The chemical problem at this site on the CHU large protein from Geofilum rubicundum was how to cover a patch of mixed character: hydrophobic side chains on β-strands, a loop carrying a tryptophan, and charged groups scattered among them.

Target sequence: MGCEDTYTLNEVLKVEQGGEVVFPNAFTPNPEGPSGGRYEYGSPRNTVFYPSTQKGVVEYQLQIFTRWGEIIFESDDVEIGWDGYHNNTLAPQGVYIWRVRYKTADGQVRIKAGDVTLIR

Starting minibinder: SREYLVRSFNELFEEVLGDGVTEEKIEELVEKLAEKFNLSEEKAKKIKEAFLESFKENEKFFKENGYDDDEAHIFVALSQYAFRKHFVKIVEQ

Initially, the binder's Ile74 and Leu78 lay against the target's strands, while its Gln80, Tyr81 and Arg84 met the loop around target Trp68. Each step modified the best design so far, the parent. All structures and binding changes here came from computation, and none was checked by measurement.

Incorporating His73→Arg + Gln80→Tyr was predicted to reduce affinity sharply. The binder's His73 had hydrogen-bonded to target Asp115, and its Gln80 to the backbone of target Trp68. The variant had no reliable docking arrangement, and either larger side chain could have been responsible.

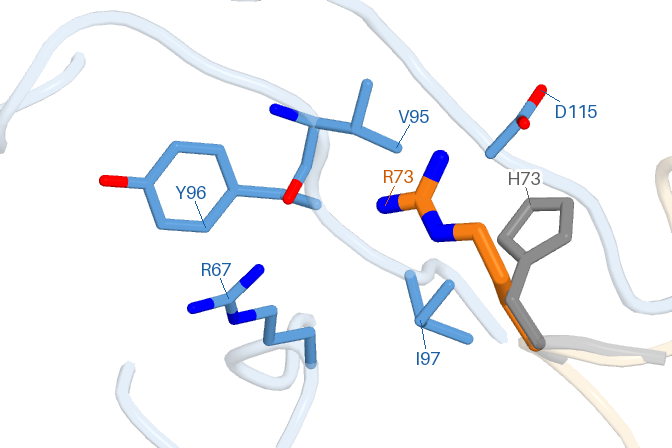
His73→Arg overlaid on the parent's pose near target Arg67, Ile97 and Asp115, with the old side chain gray, the new one orange and target residues blue. Only one of the repeated predictions is pictured each time, with dashes for its possible hydrogen bonds; a bond that most other predictions lack is treated as absent in the text.

Swapped into the parent, Glu14→Arg + Gln80→Met greatly boosted predicted binding. Glu14, in the binder's first helix, had only grazed target Trp68, whereas arginine packed against it. Met80 gave up the backbone hydrogen bond but kept the packing, and binder Ala77 reached target Ile97. Arginine and methionine both suit an aromatic ring, though their contributions were not separated. This became the parent.

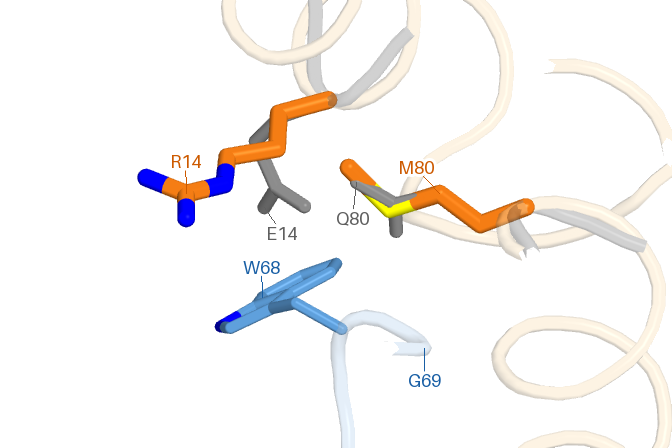
Gln80→Met + Glu14→Arg beside target Trp68 and Gly69.

The computed effect of Ile74→Glu was strongly negative. The isoleucine had rested on target Ile97, Gly114 and Asp115, and no credible pose survived its replacement. A carboxylate was probably costly between a hydrocarbon surface and another acid.

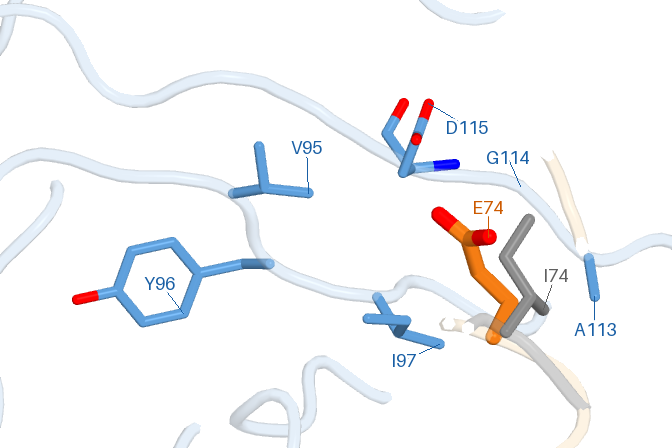
Ile74→Glu overlaid on the parent's pose near target Ile97, Gly114 and Asp115.

Introducing Arg14→Glu + Ala77→Asp was expected to weaken binding severely. The model could no longer place the binder with confidence. Ala77 had sat against target Arg67 and Ile97, where aspartate might have been crowded, but the Trp68-packing arginine was removed too.

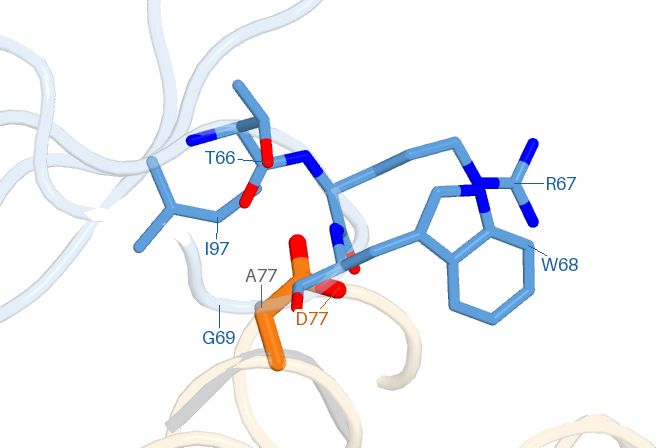
Ala77→Asp overlaid on the parent's pose near target Arg67, Trp68 and Ile97.

In the same parent, Arg14→Glu + Leu78→Met badly impaired modelled binding. Leu78 had packed against target Phe65, Ile97 and Arg99, and the variant lacked a dependable pose. Methionine is hydrophobic too, so losing Arg14 may have mattered, but this pair could not settle that.

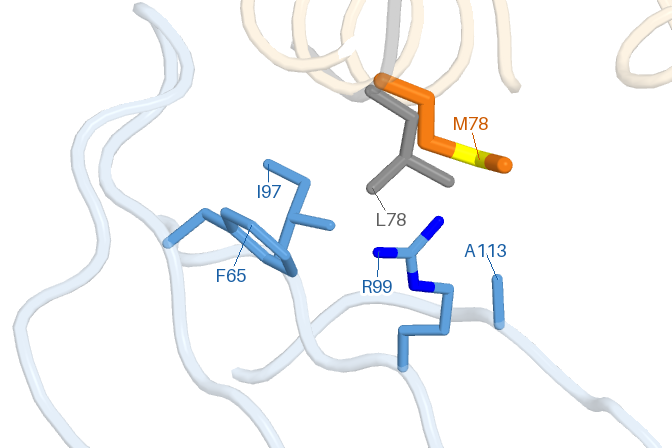
Leu78→Met overlaid on the parent's pose near target Phe65, Ile97 and Arg99.

The predicted effect of Arg14→Tyr + Ala77→Gln was strongly negative. Again no trustworthy complex emerged. Tyrosine may have substituted poorly for arginine against target Trp68, or glutamine may have overfilled the space beside target Arg67 and Ile97.

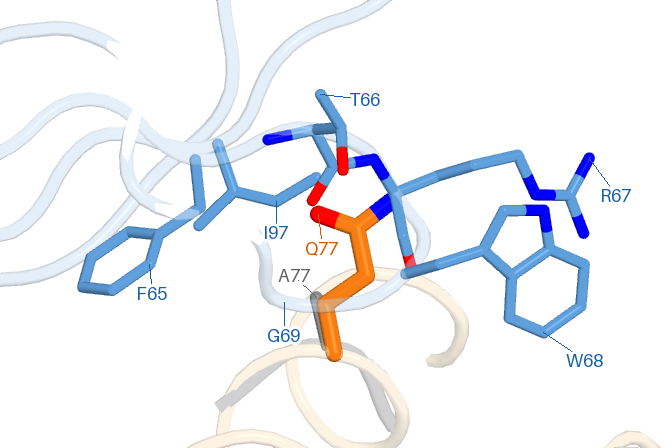
Ala77→Gln overlaid on the parent's pose near target Arg67, Trp68 and Ile97.

Incorporating Phe61→Leu was predicted to raise affinity. In the binder's third helix, phenylalanine had touched target Ile111 and Lys112, while leucine kept only Ile111. The contacts alone did not explain the gain, though a smaller hydrophobe may have sat more comfortably against the strand. Leu61 was carried forward.

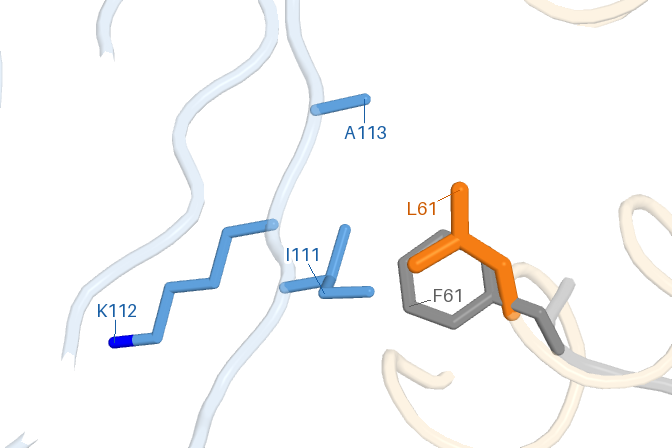
Phe61→Leu beside target Ile111, Lys112 and Ala113.

Placed in that parent, Ile74→Gln + Met80→Val improved computed binding. Val80 still packed on target Trp68, but Gln74 made no lasting target contact. Binder Phe62 took over the isoleucine's place against target Ile97 and Gly114. Binder Asn65 replaced binder Tyr67 in hydrogen-bonding to the target's Ala113 backbone, and the bond from binder His73 to target Asp115 disappeared. Both substitutions were kept.

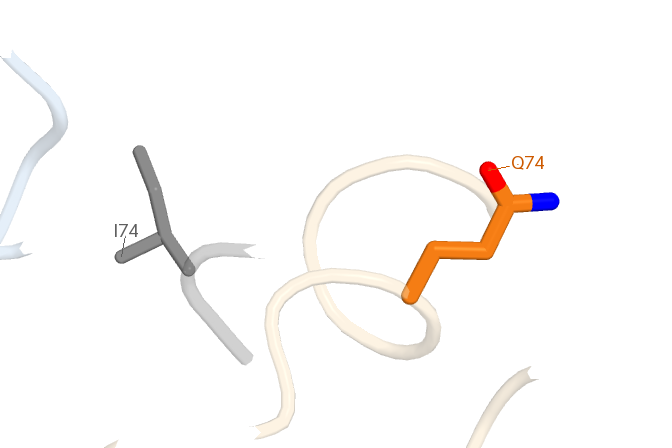
Ile74→Gln with the old binder overlaid on the new pose and no target residue near enough to draw.

The modelled effect of Gln74→Ile + Val80→Gly was heavily negative. Ile74 reclaimed target Ile97 and Gly114, binder Phe62 lost its hold there, and the earlier hydrogen bonds of binder Tyr67 and His73 returned. Gly80, lacking a side chain, merely brushed target Trp68 and Gly69. Either change could have hurt.

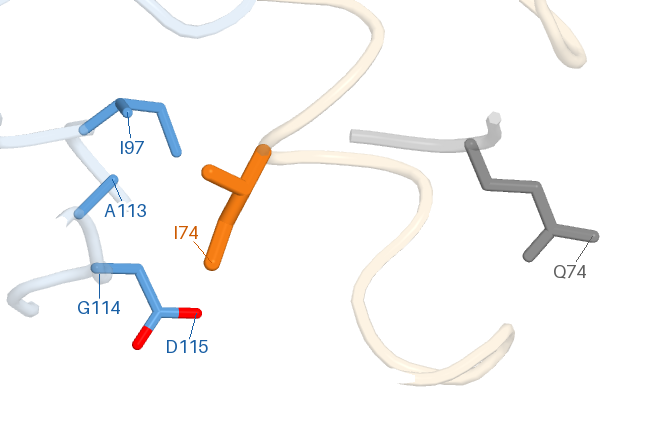
Gln74→Ile with the old binder overlaid on the new pose, near target Ile97 and Gly114.

Adding Glu15→Lys + Leu61→Trp was expected to cut affinity steeply. No convincing pose remained. Glu15 had made no persistent target contact, whereas Leu61 had packed on target Ile111 and Ala113, making the bulky indole the likelier cause.

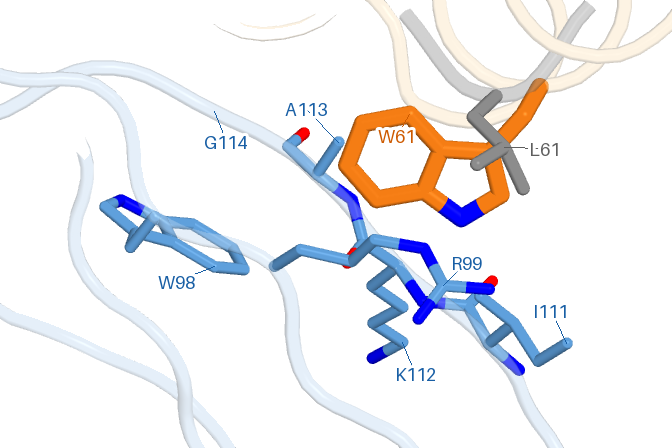
Leu61→Trp overlaid on the parent's pose near target Arg99, Ile111 and Ala113.

Swapped into the parent, Leu61→Trp + Val80→Gly greatly weakened predicted binding. The binder shifted, with Trp61 keeping target Ile111 but losing Ala113, and Gly80 scarcely reaching the target loop. Binder Phe13 met target Trp68, but binder Phe62 left the strands, apparently a poor trade.

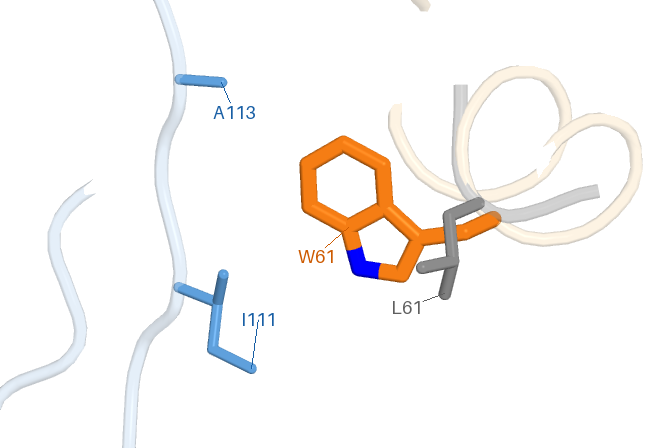
Leu61→Trp with the old binder overlaid on the new pose, beside target Ile111 and Ala113.

The computed effect of Glu42→Asp + Ala82→Glu was sharply negative. Neither original residue had held the target, and Asp42 stayed clear of it. Glu82 formed a salt bridge with target Arg99, but the binder moved and its Phe62 lost target Ile97, Ala113 and Gly114. The ion pair seemingly could not pay for that lost packing.

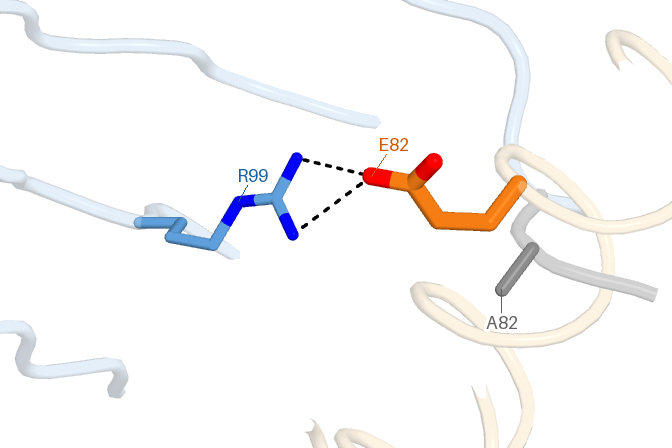
Ala82→Glu beside target Arg99.

Incorporating Phe55→Lys was predicted to lower affinity drastically. Neither side chain made a sustained target contact. Elsewhere, target Gly69 exchanged binder Tyr81 for Val80, and binder Arg84 lost its salt bridge to target Glu70. Phe55 may have supported the binder's own fold, though the contacts did not establish that.

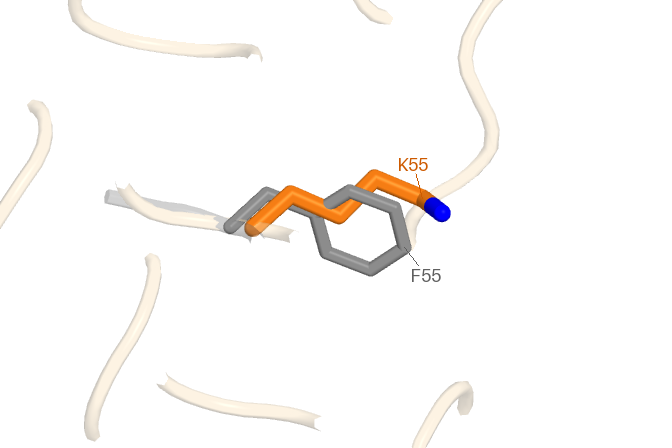
Phe55→Lys, with no target residue near enough to draw.

Made alone in the parent, Gln74→Ile impaired modelled binding. Isoleucine again occupied target Ile97 and Gly114 at the expense of binder Phe62, despite new backbone hydrogen bonds from binder Asn65 and Tyr67. This isolated glutamine's advantage, which probably lay in leaving the patch to Phe62 without bringing glutamate's charge.

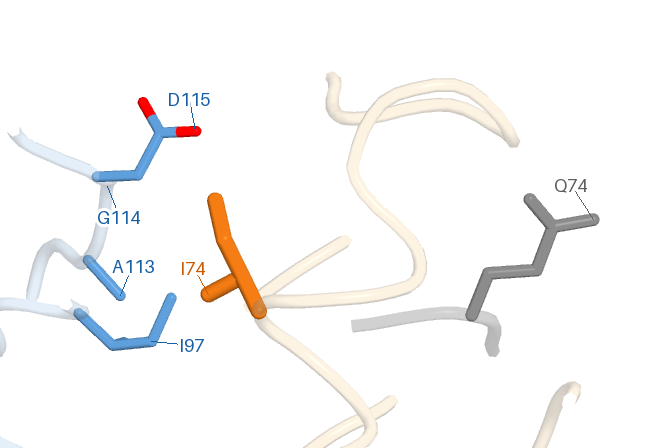
Gln74→Ile with the old binder overlaid on the new pose, near target Ile97, Ala113 and Gly114.

The predicted effect of Asn38→Gly + Gln74→Ile was negative. Position 38, in a binder loop, stayed off the target with either residue. The pose moved and Ile74 again displaced binder Phe62, so the glycine offered no evident rescue.

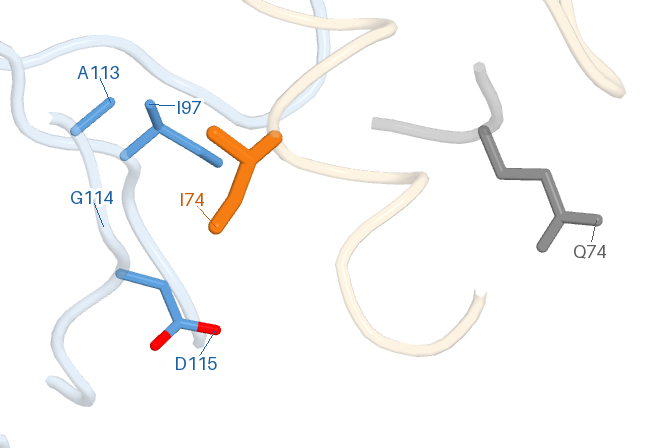
Gln74→Ile with the old binder overlaid on the new pose, near target Ile97, Gly114 and Asp115.

Introducing Leu61→Trp + Gln74→Ile was expected to reduce affinity greatly. In a shifted pose, Trp61 touched target Ile111 and Lys112 instead of Ile111 and Ala113, while Ile74 took over from binder Phe62. The loss exceeded that from Ile74 alone, suggesting an added cost for tryptophan.

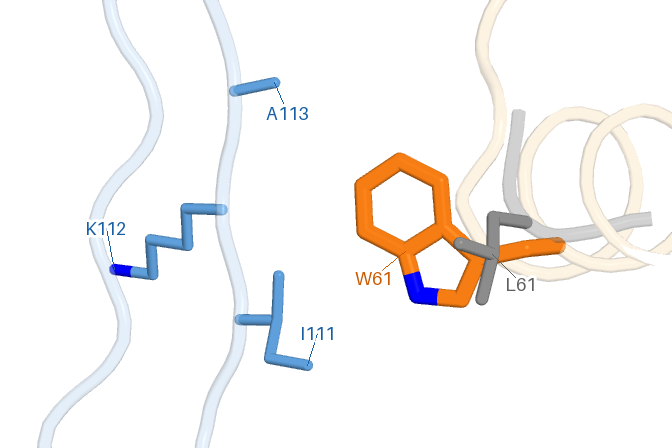
Leu61→Trp with the old binder overlaid on the new pose, near target Ile111, Lys112 and Ala113.

Swapped in by itself, Val80→Gly severely impaired computed binding. Packing on target Trp68 dwindled to a graze, the binder moved, and its Gln74 replaced Phe62 on target Ile97 and Gly114. Glycine removes hydrophobic surface and tends to loosen helices, and either could explain the loss.

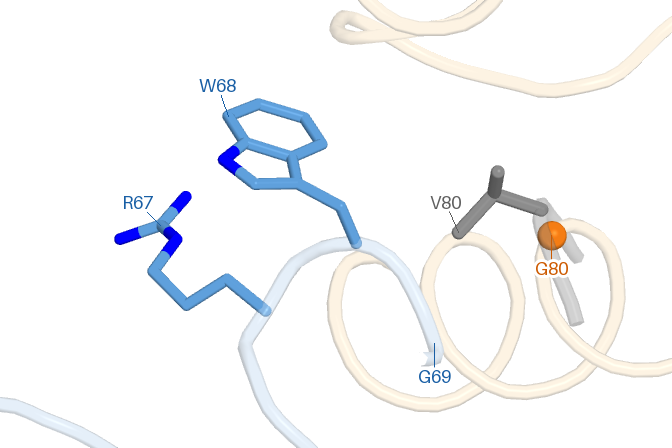
Val80→Gly beside target Arg67, Trp68 and Gly69.

The modelled effect of Ala77→Tyr was strongly negative. Alanine had fitted against target Arg67 and Ile97, and tyrosine left no reliable pose. Together with the aspartate and glutamine variants, this suggested room for little more than a methyl group.

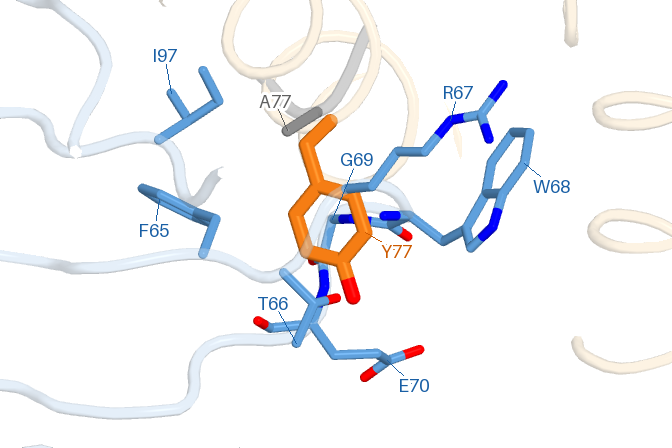
Ala77→Tyr overlaid on the parent's pose near target Arg67, Trp68 and Ile97.

Incorporating Leu61→Trp alone was predicted to reduce affinity sharply. Leucine's packing on target Ile111 and Ala113 gave way to an uncertain placement of the whole binder. With leucine also outperforming phenylalanine, large rings appeared to fit poorly here.

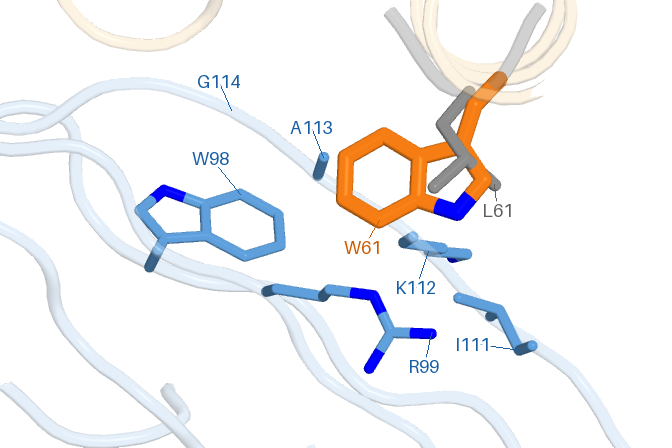
Leu61→Trp overlaid on the parent's pose near target Ile111, Lys112 and Ala113.

The best design overall therefore carried Glu14→Arg + Phe61→Leu + Ile74→Gln + Gln80→Val. It had a confidently modelled interface and was predicted to bind far better than the starting design.

Final sequence: SREYLVRSFNELFREVLGDGVTEEKIEELVEKLAEKFNLSEEKAKKIKEAFLESFKENEKLFKENGYDDDEAHQFVALSVYAFRKHFVKIVEQ

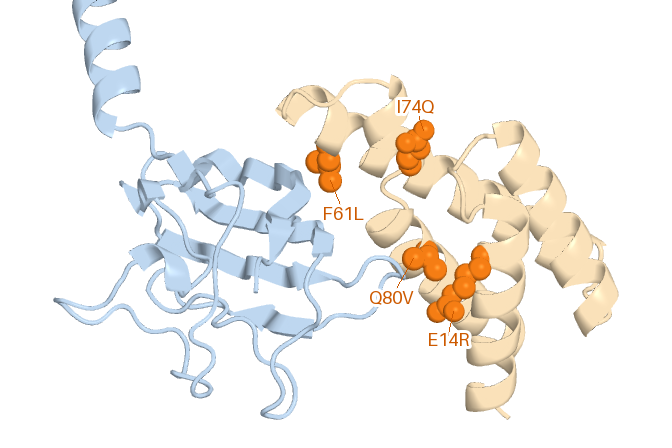
The final complex, with the target pale blue, the binder pale orange and side chains differing from the start shown as orange spheres.

At the target's Trp68, the predictions favored packing from binder Arg14 and a hydrophobic residue such as Val80, alongside Val76. On the strands, they favored a modest aliphatic residue at binder position 61, Phe62 over target Ile97, Ala113 and Gly114, and a neutral, polar Gln74 that left it room. A small Ala77 and the hydrophobic Leu78 and Tyr81 covered the surface around target Phe65 and Ile97. Polar support came from binder Asn65 at the target's Ala113 backbone, binder Tyr67 at target Asp115, and binder Arg84 at the target's loop backbone and Glu70, although these were never substituted.

The predictions argued against bulk at binder positions 61 and 77, glutamate at 74, glycine at 80 and lysine in place of Phe55. They also disfavored new hydrogen bonds or salt bridges that came at the cost of Phe62's packing.